User: What surface does this antibody Fv cover on the NEAT domain of Listeria monocytogenes hemin/hemoglobin-binding protein 1?

Target: LKDGTYSVDYTVIQGDSDSASMANDYFDKPATVTVNGGKSTVSLQVNHSKWITGLWVEGNAVSVTSKNASSDTRKVSFPVSTLSNPVNAKIKVDIDDDDLNYHHEYQIKLRFDEGSAKAL

Starting Fv: VH: EVQLVQSGAEVKKPGESLKISCKGSGYTLTNRYIGWVRQMPGKGLEWMGYINLDDSDTRYSEKFKVQVTISADKSISTAYLQWSSLKASDTAMYYCARRGNIIKTLRVLAVWGQGTLVTVSS VL: DIVMTQTPLSLSVTPGQPASISCRSSQSYVDSLGYLQLHWYLQKPGQSPQLLIYEVFNRFSGVPDRFSGSGSGTDFTLKISRVEAEDVGVYYCMQRSPGLRTFGQGTKVEIK

Predicted starting complex, target first:
Amino acid sequence: LKDGTYSVDYTVIQGDSDSASMANDYFDKPATVTVNGGKSTVSLQVNHSKWITGLWVEGNAVSVTSKNASSDTRKVSFPVSTLSNPVNAKIKVDIDDDDLNYHHEYQIKLRFDEGSAKAL
Amino acid sequence: EVQLVQSGAEVKKPGESLKISCKGSGYTLTNRYIGWVRQMPGKGLEWMGYINLDDSDTRYSEKFKVQVTISADKSISTAYLQWSSLKASDTAMYYCARRGNIIKTLRVLAVWGQGTLVTVSS
Amino acid sequence: DIVMTQTPLSLSVTPGQPASISCRSSQSYVDSLGYLQLHWYLQKPGQSPQLLIYEVFNRFSGVPDRFSGSGSGTDFTLKISRVEAEDVGVYYCMQRSPGLRTFGQGTKVEIK
């Protein structure tokens, strides 16, 4: 992609397959991708923010750029090495709600659909 | 694709013991929870209780807590429903059910087994 | 104990006409995230129950948009805007509450 800002569709897939991850629903679509000098920076929103207690992309914790407590969402930003191949990531999910006591870390990948890119 | 496969139909006499099973397959990494639901002939659905396969946390509806035992073998992703002494009133269809595979259905019984018909008659 | 009351218990509908099913809970439950834990299931003849609507309003994957849910507090409604032959069966509301799940009695929907 040329330098610019784009709306890009994506899917969160399992770390060990091309199947959608259960974590995919935590990620709002589309993402915003800014390309500057060949470097790509992704900005996206996660929902159920209280349940998402960690998010790392290519080994680095994402930057939180805003939070919305009333909708339980937050926006995050992170560099990516490529948009052409799935990007390695890790998510930590912690839920305590009655009979659901769920605490897991997942290896995931972010698969961007470069063909869906729309200049903004 | 997540599936729940239940053991086959049973015909029993009052006083006999019985253990039926519900095996999960096709997983995501979530949702090691199996619930049990009874449906008496011509009647509605009744919640019996659940087990979390990961830590064996088990809860019963008050009506069923002295009538059945819910257990699991997590190594084979299987939950069990067991009676020590069947009654004719235990004649019913028994379903297992589990949580969904996506965030929005994690607290909702989204996947159901095919049912196990238990007939208890003298 | 929580009691779920459905009305009507039986409904006979001309194909293409709307249907409406009421569910009343004796005591509502809102989870720790603020979601009402009221759900709707359809059991077609000879089949297992299937999830239709979750958390009052949300259609489950693959459910046609002729199905909609509404309600608040203790009063909830399932609507079918145009009943089709494949919609016959028994509809159950179910409320999740701490340690429990409680089903309504069911509403049988038939085509007349």

Expert: The modelled site spans helices, strands and loops, mixing aromatic side chains with aspartates. All structures and outcomes here are computed, not measured. Numbering is sequential along each chain. Binder residues are marked heavy or light; the rest are the target's.

User: Does heavy tyrosine 33 to phenylalanine, heavy isoleucine 103 to leucine and light glycine 99 to serine leave binding better or worse?

Expert: Neither; predicted binding is about equal. Unlike the start, this candidate docks in a defined way, with heavy Leu103 against Tyr26, His48 and Trp51, but the start remains the baseline.

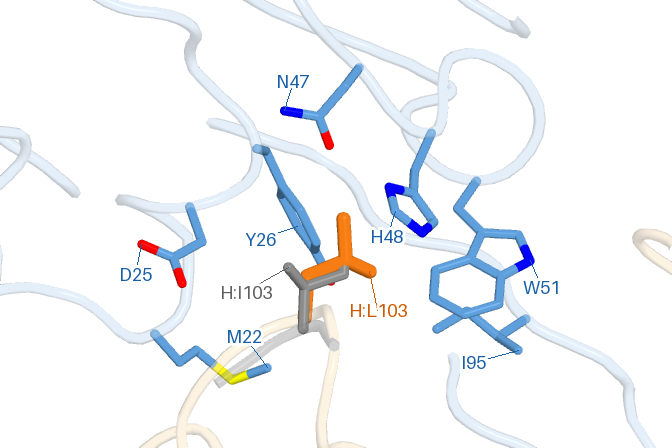
Heavy isoleucine 103 (gray) to leucine (orange), with target Met22, Tyr26 and Trp51 (blue). Here and below, any dashes link polar atoms that lie close in one sampled model; a bond that most other predictions lack is treated as absent in the text.

User: Are heavy arginine 99 to lysine, heavy asparagine 101 to tryptophan and light leucine 33 to valine likely to strengthen binding?

Expert: No, probably neutral. Neither design docks reliably enough to compare contacts.

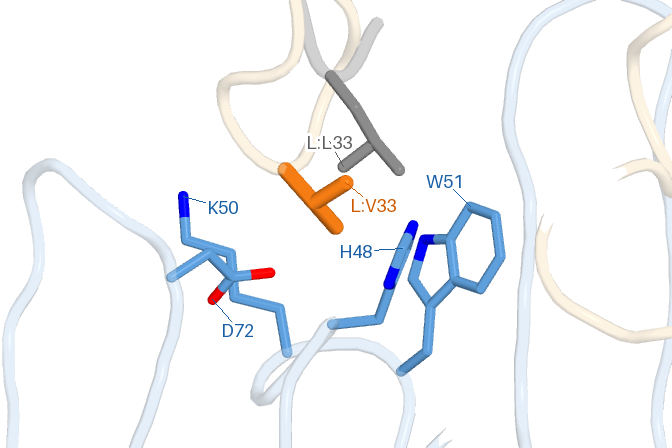
Light leucine 33 to valine, with Lys50 and Trp51.

User: What happens with heavy arginine 32 to glutamate, light serine 32 to threonine and light serine 97 to valine?

Expert: Predicted binding stays put, and the placement remains uncertain.

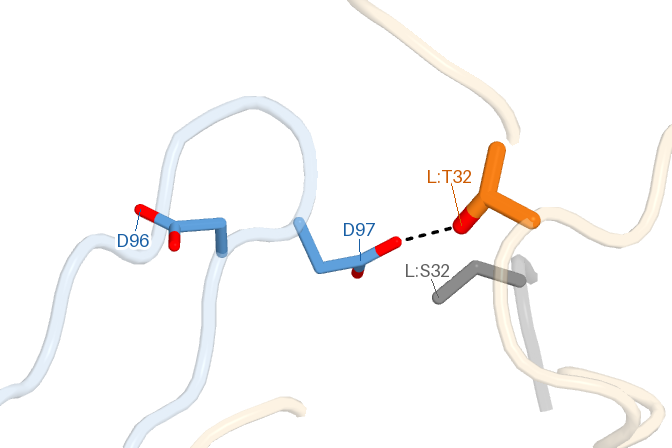
Light serine 32 to threonine, with Asp96 and Asp97.

User: Is binding better or worse with heavy asparagine 101 to glutamate, heavy isoleucine 103 to tyrosine and light arginine 101 to tyrosine?

Expert: Worse, in the prediction, with no dependable contacts to explain why.

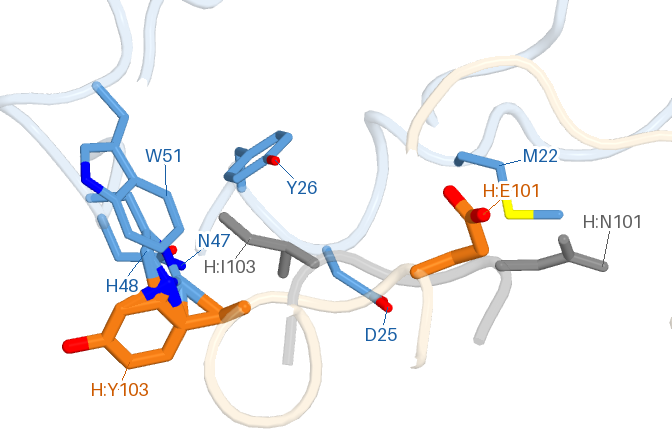
Heavy isoleucine 103 to tyrosine and heavy asparagine 101 to glutamate, with Met22 and Tyr26.

User: Is light leucine 33 to tyrosine likely to strengthen binding?

Expert: Yes, that is predicted, and it becomes the baseline. The Fv now settles into place, with light Tyr33 against Lys50, Trp51 and Ile95 through Asp97, hydrogen bonding to the Asp96 backbone. A broad ring with a polar tip plausibly anchors this partly greasy, partly polar patch better than leucine.

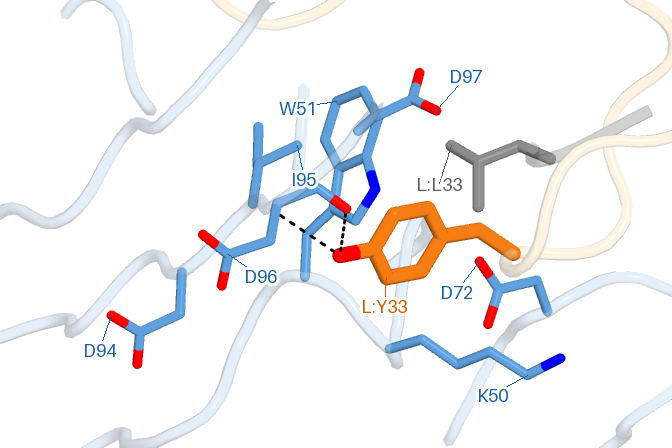
Light leucine 33 to tyrosine, with Lys50, Trp51 and Asp96.

User: What happens with heavy arginine 107 to glutamine, light tyrosine 35 to histidine and light proline 98 to arginine?

Expert: Expected binding holds level, so the baseline stands. Heavy Gln107 trades a salt bridge with Asp97 for a hydrogen bond, while light His35 preserves the bond to Asp72.

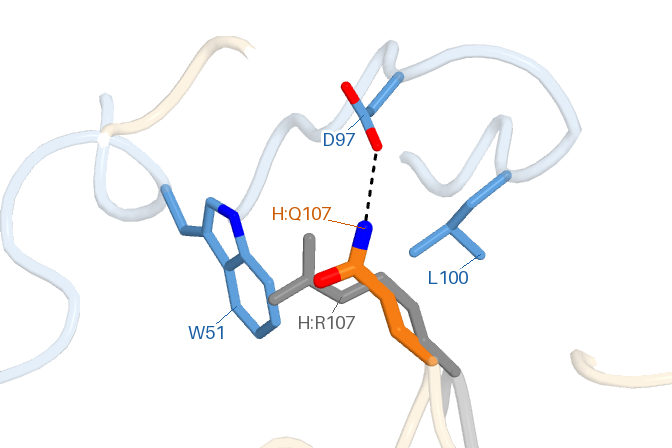
Heavy arginine 107 to glutamine, with Trp51, Asp97 and Leu100.

User: Tell me whether light arginine 101 to histidine binds better or worse.

Expert: Neither; the predictions are similar. A salt bridge to Asp99 disappears, perhaps offset by heavy Thr30 bonding to His104.

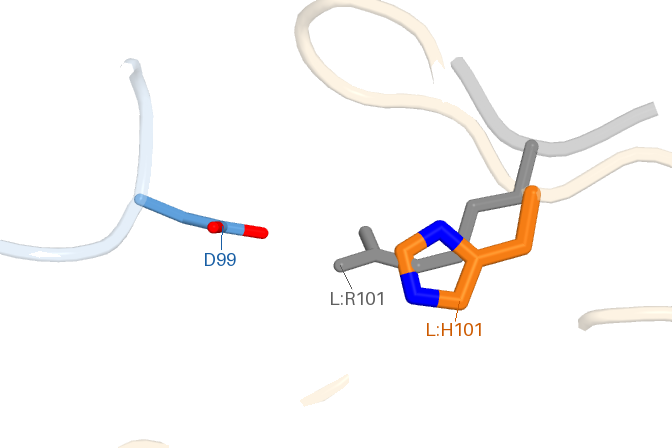
Light arginine 101 to histidine, with Asp99.

User: Are heavy isoleucine 102 to aspartate, light serine 32 to lysine and light glutamine 37 to leucine likely to help?

Expert: Yes, predicted binding improves, and all three join the baseline. The contacts don't explain it: heavy Asp102 sits near the like-charged Asp25, light Lys32 only grazes Asp96, and light Leu37 makes no consistent contact.

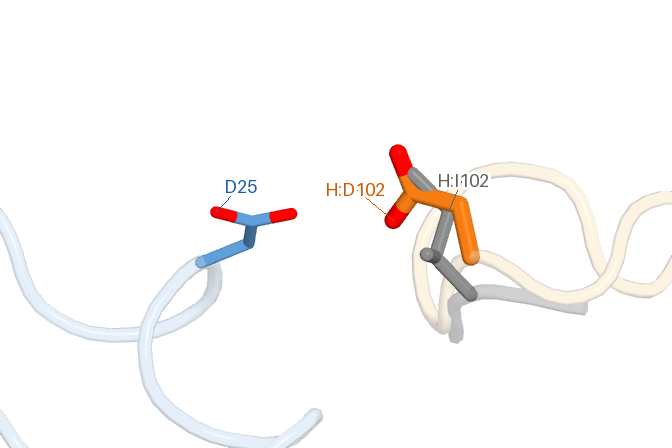
Heavy isoleucine 102 to aspartate, with Asp25.

User: What happens with heavy arginine 107 to glutamine alone?

Expert: Predicted binding dips slightly. Packing against Trp51 and Leu100 survives, but the Asp97 salt bridge becomes a hydrogen bond, suggesting the charge contributes modestly.

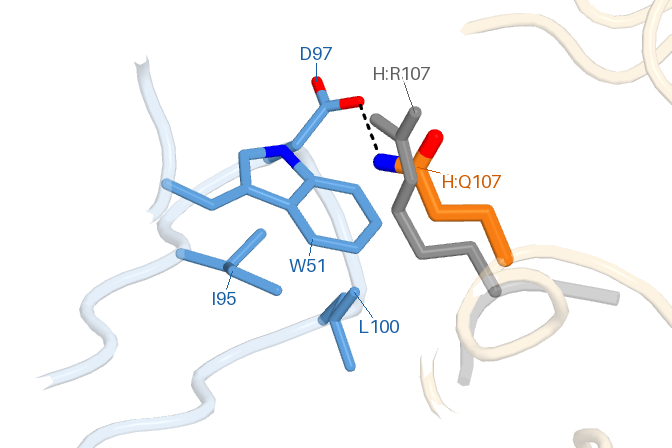
Heavy arginine 107 to glutamine, with Trp51 and Asp97.

User: Is binding better or worse with heavy aspartate 57 to glutamate, light lysine 32 to threonine and light tyrosine 33 to leucine?

Expert: Worse, as modelled, and the docking turns uncertain. Losing the light Tyr33 ring from Lys50 and Trp51 is a likely cause, though this candidate doesn't isolate it.

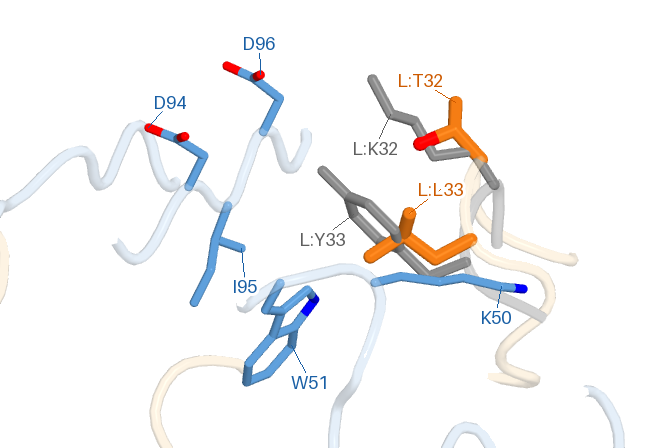
Light tyrosine 33 to leucine and light lysine 32 to threonine, with Trp51 and Asp96.

User: Are heavy lysine 104 to arginine, heavy leucine 106 to tyrosine and light proline 98 to arginine likely to strengthen binding?

Expert: No, they are predicted to weaken it. In the baseline, heavy Lys104 meets Asp25 and His48, and heavy Leu106 meets Tyr102. Larger replacements might crowd these spots, but no reliable placement shows it.

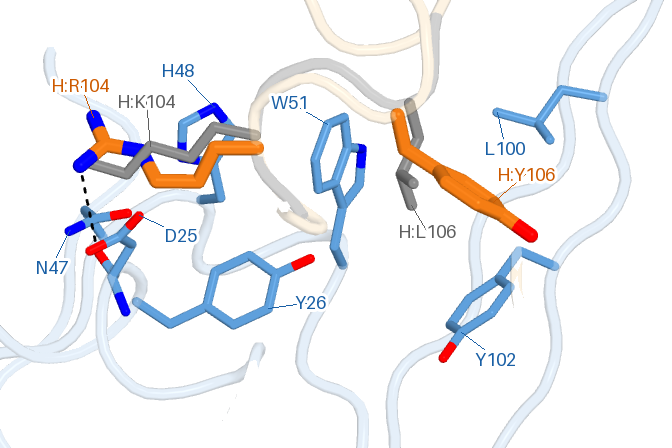
Heavy lysine 104 to arginine and heavy leucine 106 to tyrosine, with Asp25 and Tyr102.

User: What happens with heavy tyrosine 33 to phenylalanine, light tyrosine 33 to asparagine and light arginine 96 to lysine?

Expert: Predicted binding probably falls, though with some doubt. Heavy Phe33 lacks the hydroxyl for bonding to Asp99, light Asn33 only brushes Lys50 and Trp51, and light Lys96 pairs with Asp98 instead of Asp97 and Asp99.

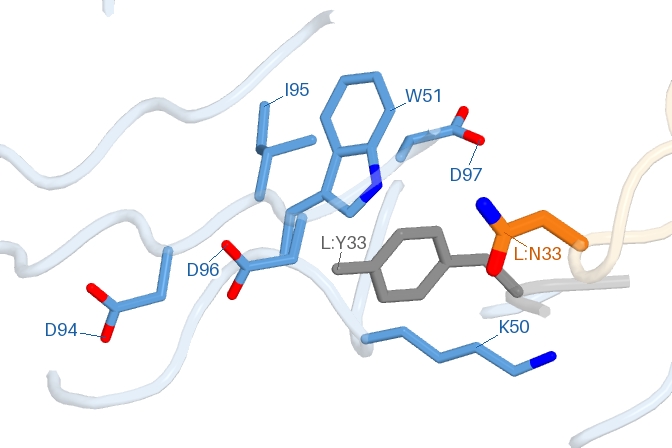
Light tyrosine 33 to asparagine, with Lys50 and Trp51.

User: Tell me whether heavy lysine 104 to proline binds better or worse.

Expert: Neither; computed binding is about equal. Proline loses the bond to Asp25's backbone but rests against Asp25 and Tyr26, so lysine's charge seems dispensable here.

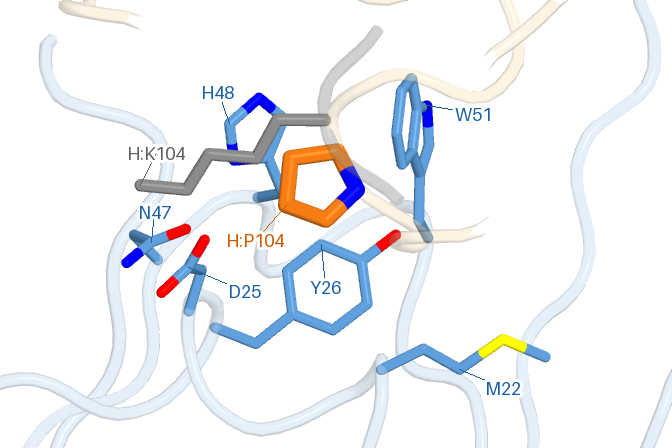
Heavy lysine 104 to proline, with Asp25 and Tyr26.

User: Are heavy tyrosine 33 to alanine, light tyrosine 33 to serine and light arginine 96 to histidine likely to help?

Expert: No, expected binding weakens. Heavy Ala33 lets go of Asp99, light Ser33 makes hydrogen bonds but loses the ring's packing, and light His96 gives up the salt bridges. Any of these could matter.

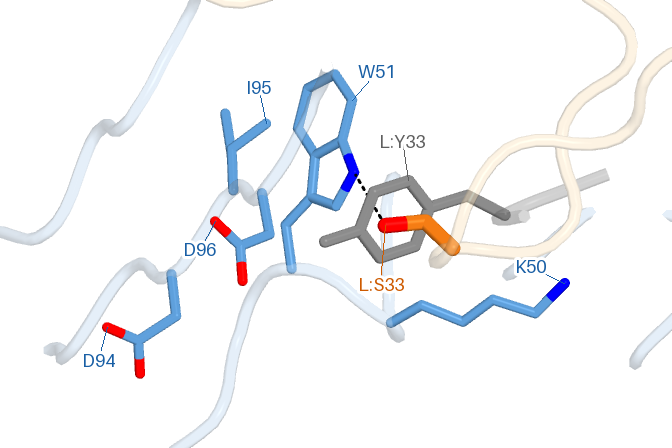
Light tyrosine 33 to serine, with Lys50 and Trp51.

User: What happens with heavy asparagine 101 to glutamate, heavy isoleucine 103 to glycine and light glycine 99 to threonine?

Expert: Predicted binding rises greatly, making this candidate the baseline. Where heavy Ile103 leaned on Met22, Tyr26 and Tyr106, glycine's backbone hydrogen bonds to Met22, Asp25 and Tyr26. Shedding the side chain may let the loop nestle against the helix. Heavy Glu101 and light Thr99 hardly reach the target, though their effects aren't separated from glycine's.

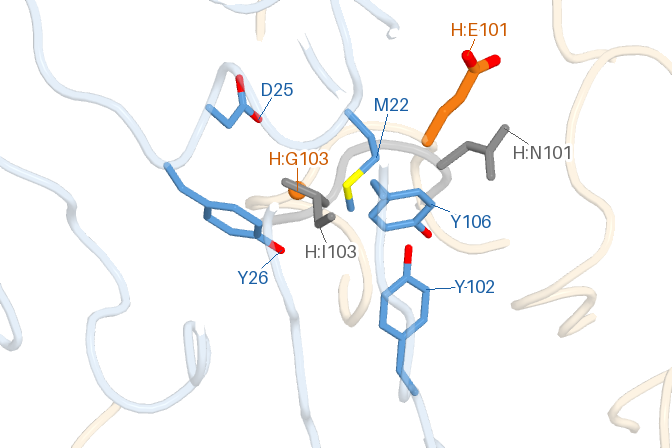
Heavy isoleucine 103 to glycine and heavy asparagine 101 to glutamate, with Met22, Asp25 and Tyr26.

User: On this baseline, is binding better or worse with heavy arginine 107 to glutamine, light tyrosine 35 to histidine and light proline 98 to arginine?

Expert: Worse, by prediction, although this trio is neutral on an earlier baseline. Heavy Gln107 now loses Asp97 and Leu100 altogether, which may outweigh light Arg98's new salt bridge with Asp98.

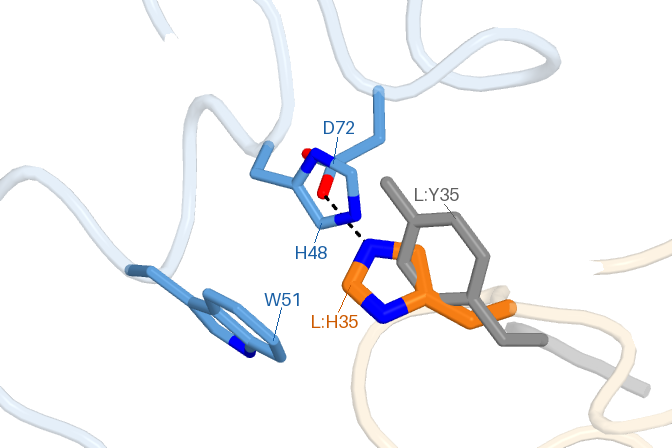
Light tyrosine 35 to histidine, with His48, Trp51 and Asp72.

User: Are heavy arginine 99 to glutamate, heavy glutamate 101 to tryptophan and light arginine 101 to asparagine likely to strengthen binding?

Expert: No, predicted binding is far weaker. Both arginines' salt bridges to Asp99 vanish, and heavy Tyr33 and heavy Tyr50 lose it too. Stripping positive charge from beside this acidic loop probably costs more than heavy Trp101 gains against Met22.

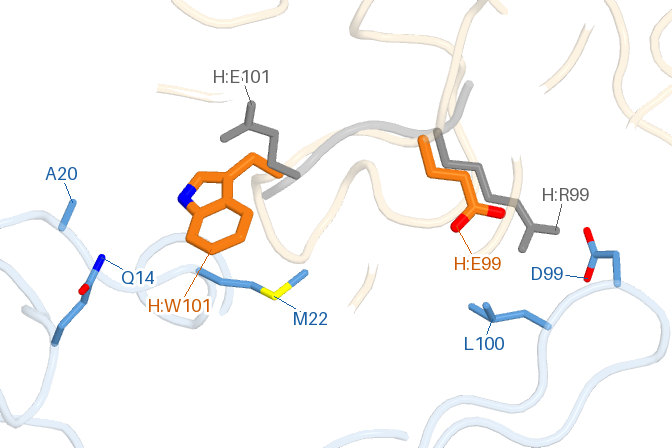
Heavy arginine 99 to glutamate and heavy glutamate 101 to tryptophan, with Met22 and Asp99.

User: What happens with heavy asparagine 31 to aspartate?

Expert: Modelled binding goes down. Packing against Leu100 loosens, as does nearby packing on Asp99. With shape nearly unchanged, the likely problem is negative charge near an acidic loop.

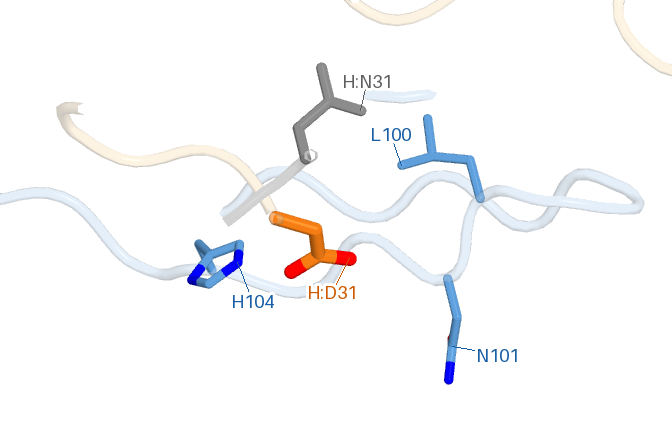
Heavy asparagine 31 to aspartate, with Leu100 and His104.

User: Is binding better or worse with heavy glycine 103 to phenylalanine, light tyrosine 33 to asparagine and light proline 98 to glycine?

Expert: Far worse, in the prediction, with no dependable docking. Phenylalanine may block the backbone's approach to Met22, while the light substitutions remove rings that rest on Trp51 and Asp98.

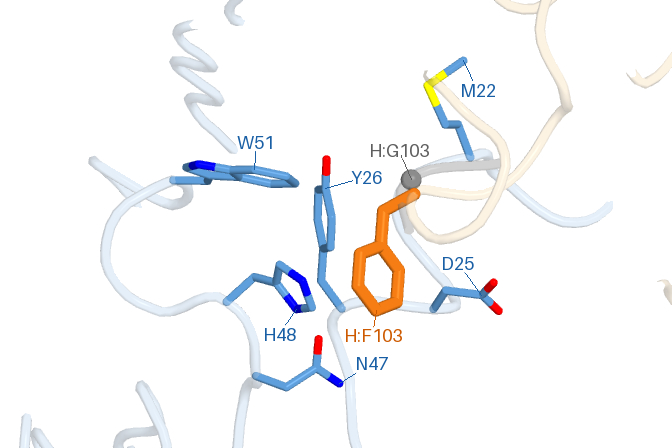
Heavy glycine 103 to phenylalanine, with Met22, Asp25 and Tyr26.

User: Which design comes out best?

Expert: The one carrying heavy Glu101, Asp102 and Gly103 with light Lys32, Tyr33, Leu37 and Thr99. It is predicted to bind far better than the start, with moderate confidence in its interface.

Final Fv: VH: EVQLVQSGAEVKKPGESLKISCKGSGYTLTNRYIGWVRQMPGKGLEWMGYINLDDSDTRYSEKFKVQVTISADKSISTAYLQWSSLKASDTAMYYCARRGEDGKTLRVLAVWGQGTLVTVSS VL: DIVMTQTPLSLSVTPGQPASISCRSSQSYVDKYGYLLLHWYLQKPGQSPQLLIYEVFNRFSGVPDRFSGSGSGTDFTLKISRVEAEDVGVYYCMQRSPTLRTFGQGTKVEIK

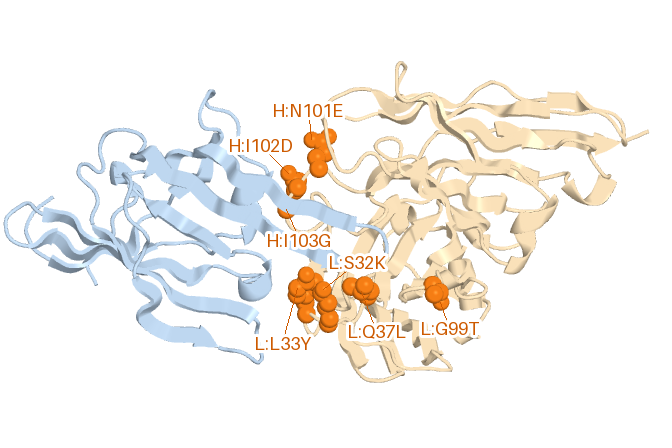
The final complex, target pale blue and binder pale orange, with changed side chains as orange spheres.

User: What does this target want from a binder?

Expert: The predictions favor tyrosine at light 33, covering Lys50 and Trp51 and bonding to Asp96's backbone; this is the only gain traced to a single substitution. They also appear to favor glycine at heavy 103, offering backbone to Met22, Asp25 and Tyr26.

The acidic stretch from Asp97 to Asp99 suits positive charge and hydrogen bond donors: arginines at heavy 99, heavy 107 and light 96, and tyrosine at heavy 33. Light Arg101 and heavy Lys104 each tolerate the single substitution tried.

The predictions argue against acid at heavy 31 and, from combined substitutions only, acid at heavy 99, aromatic bulk at heavy 103, and smaller, nonaromatic residues at light 33.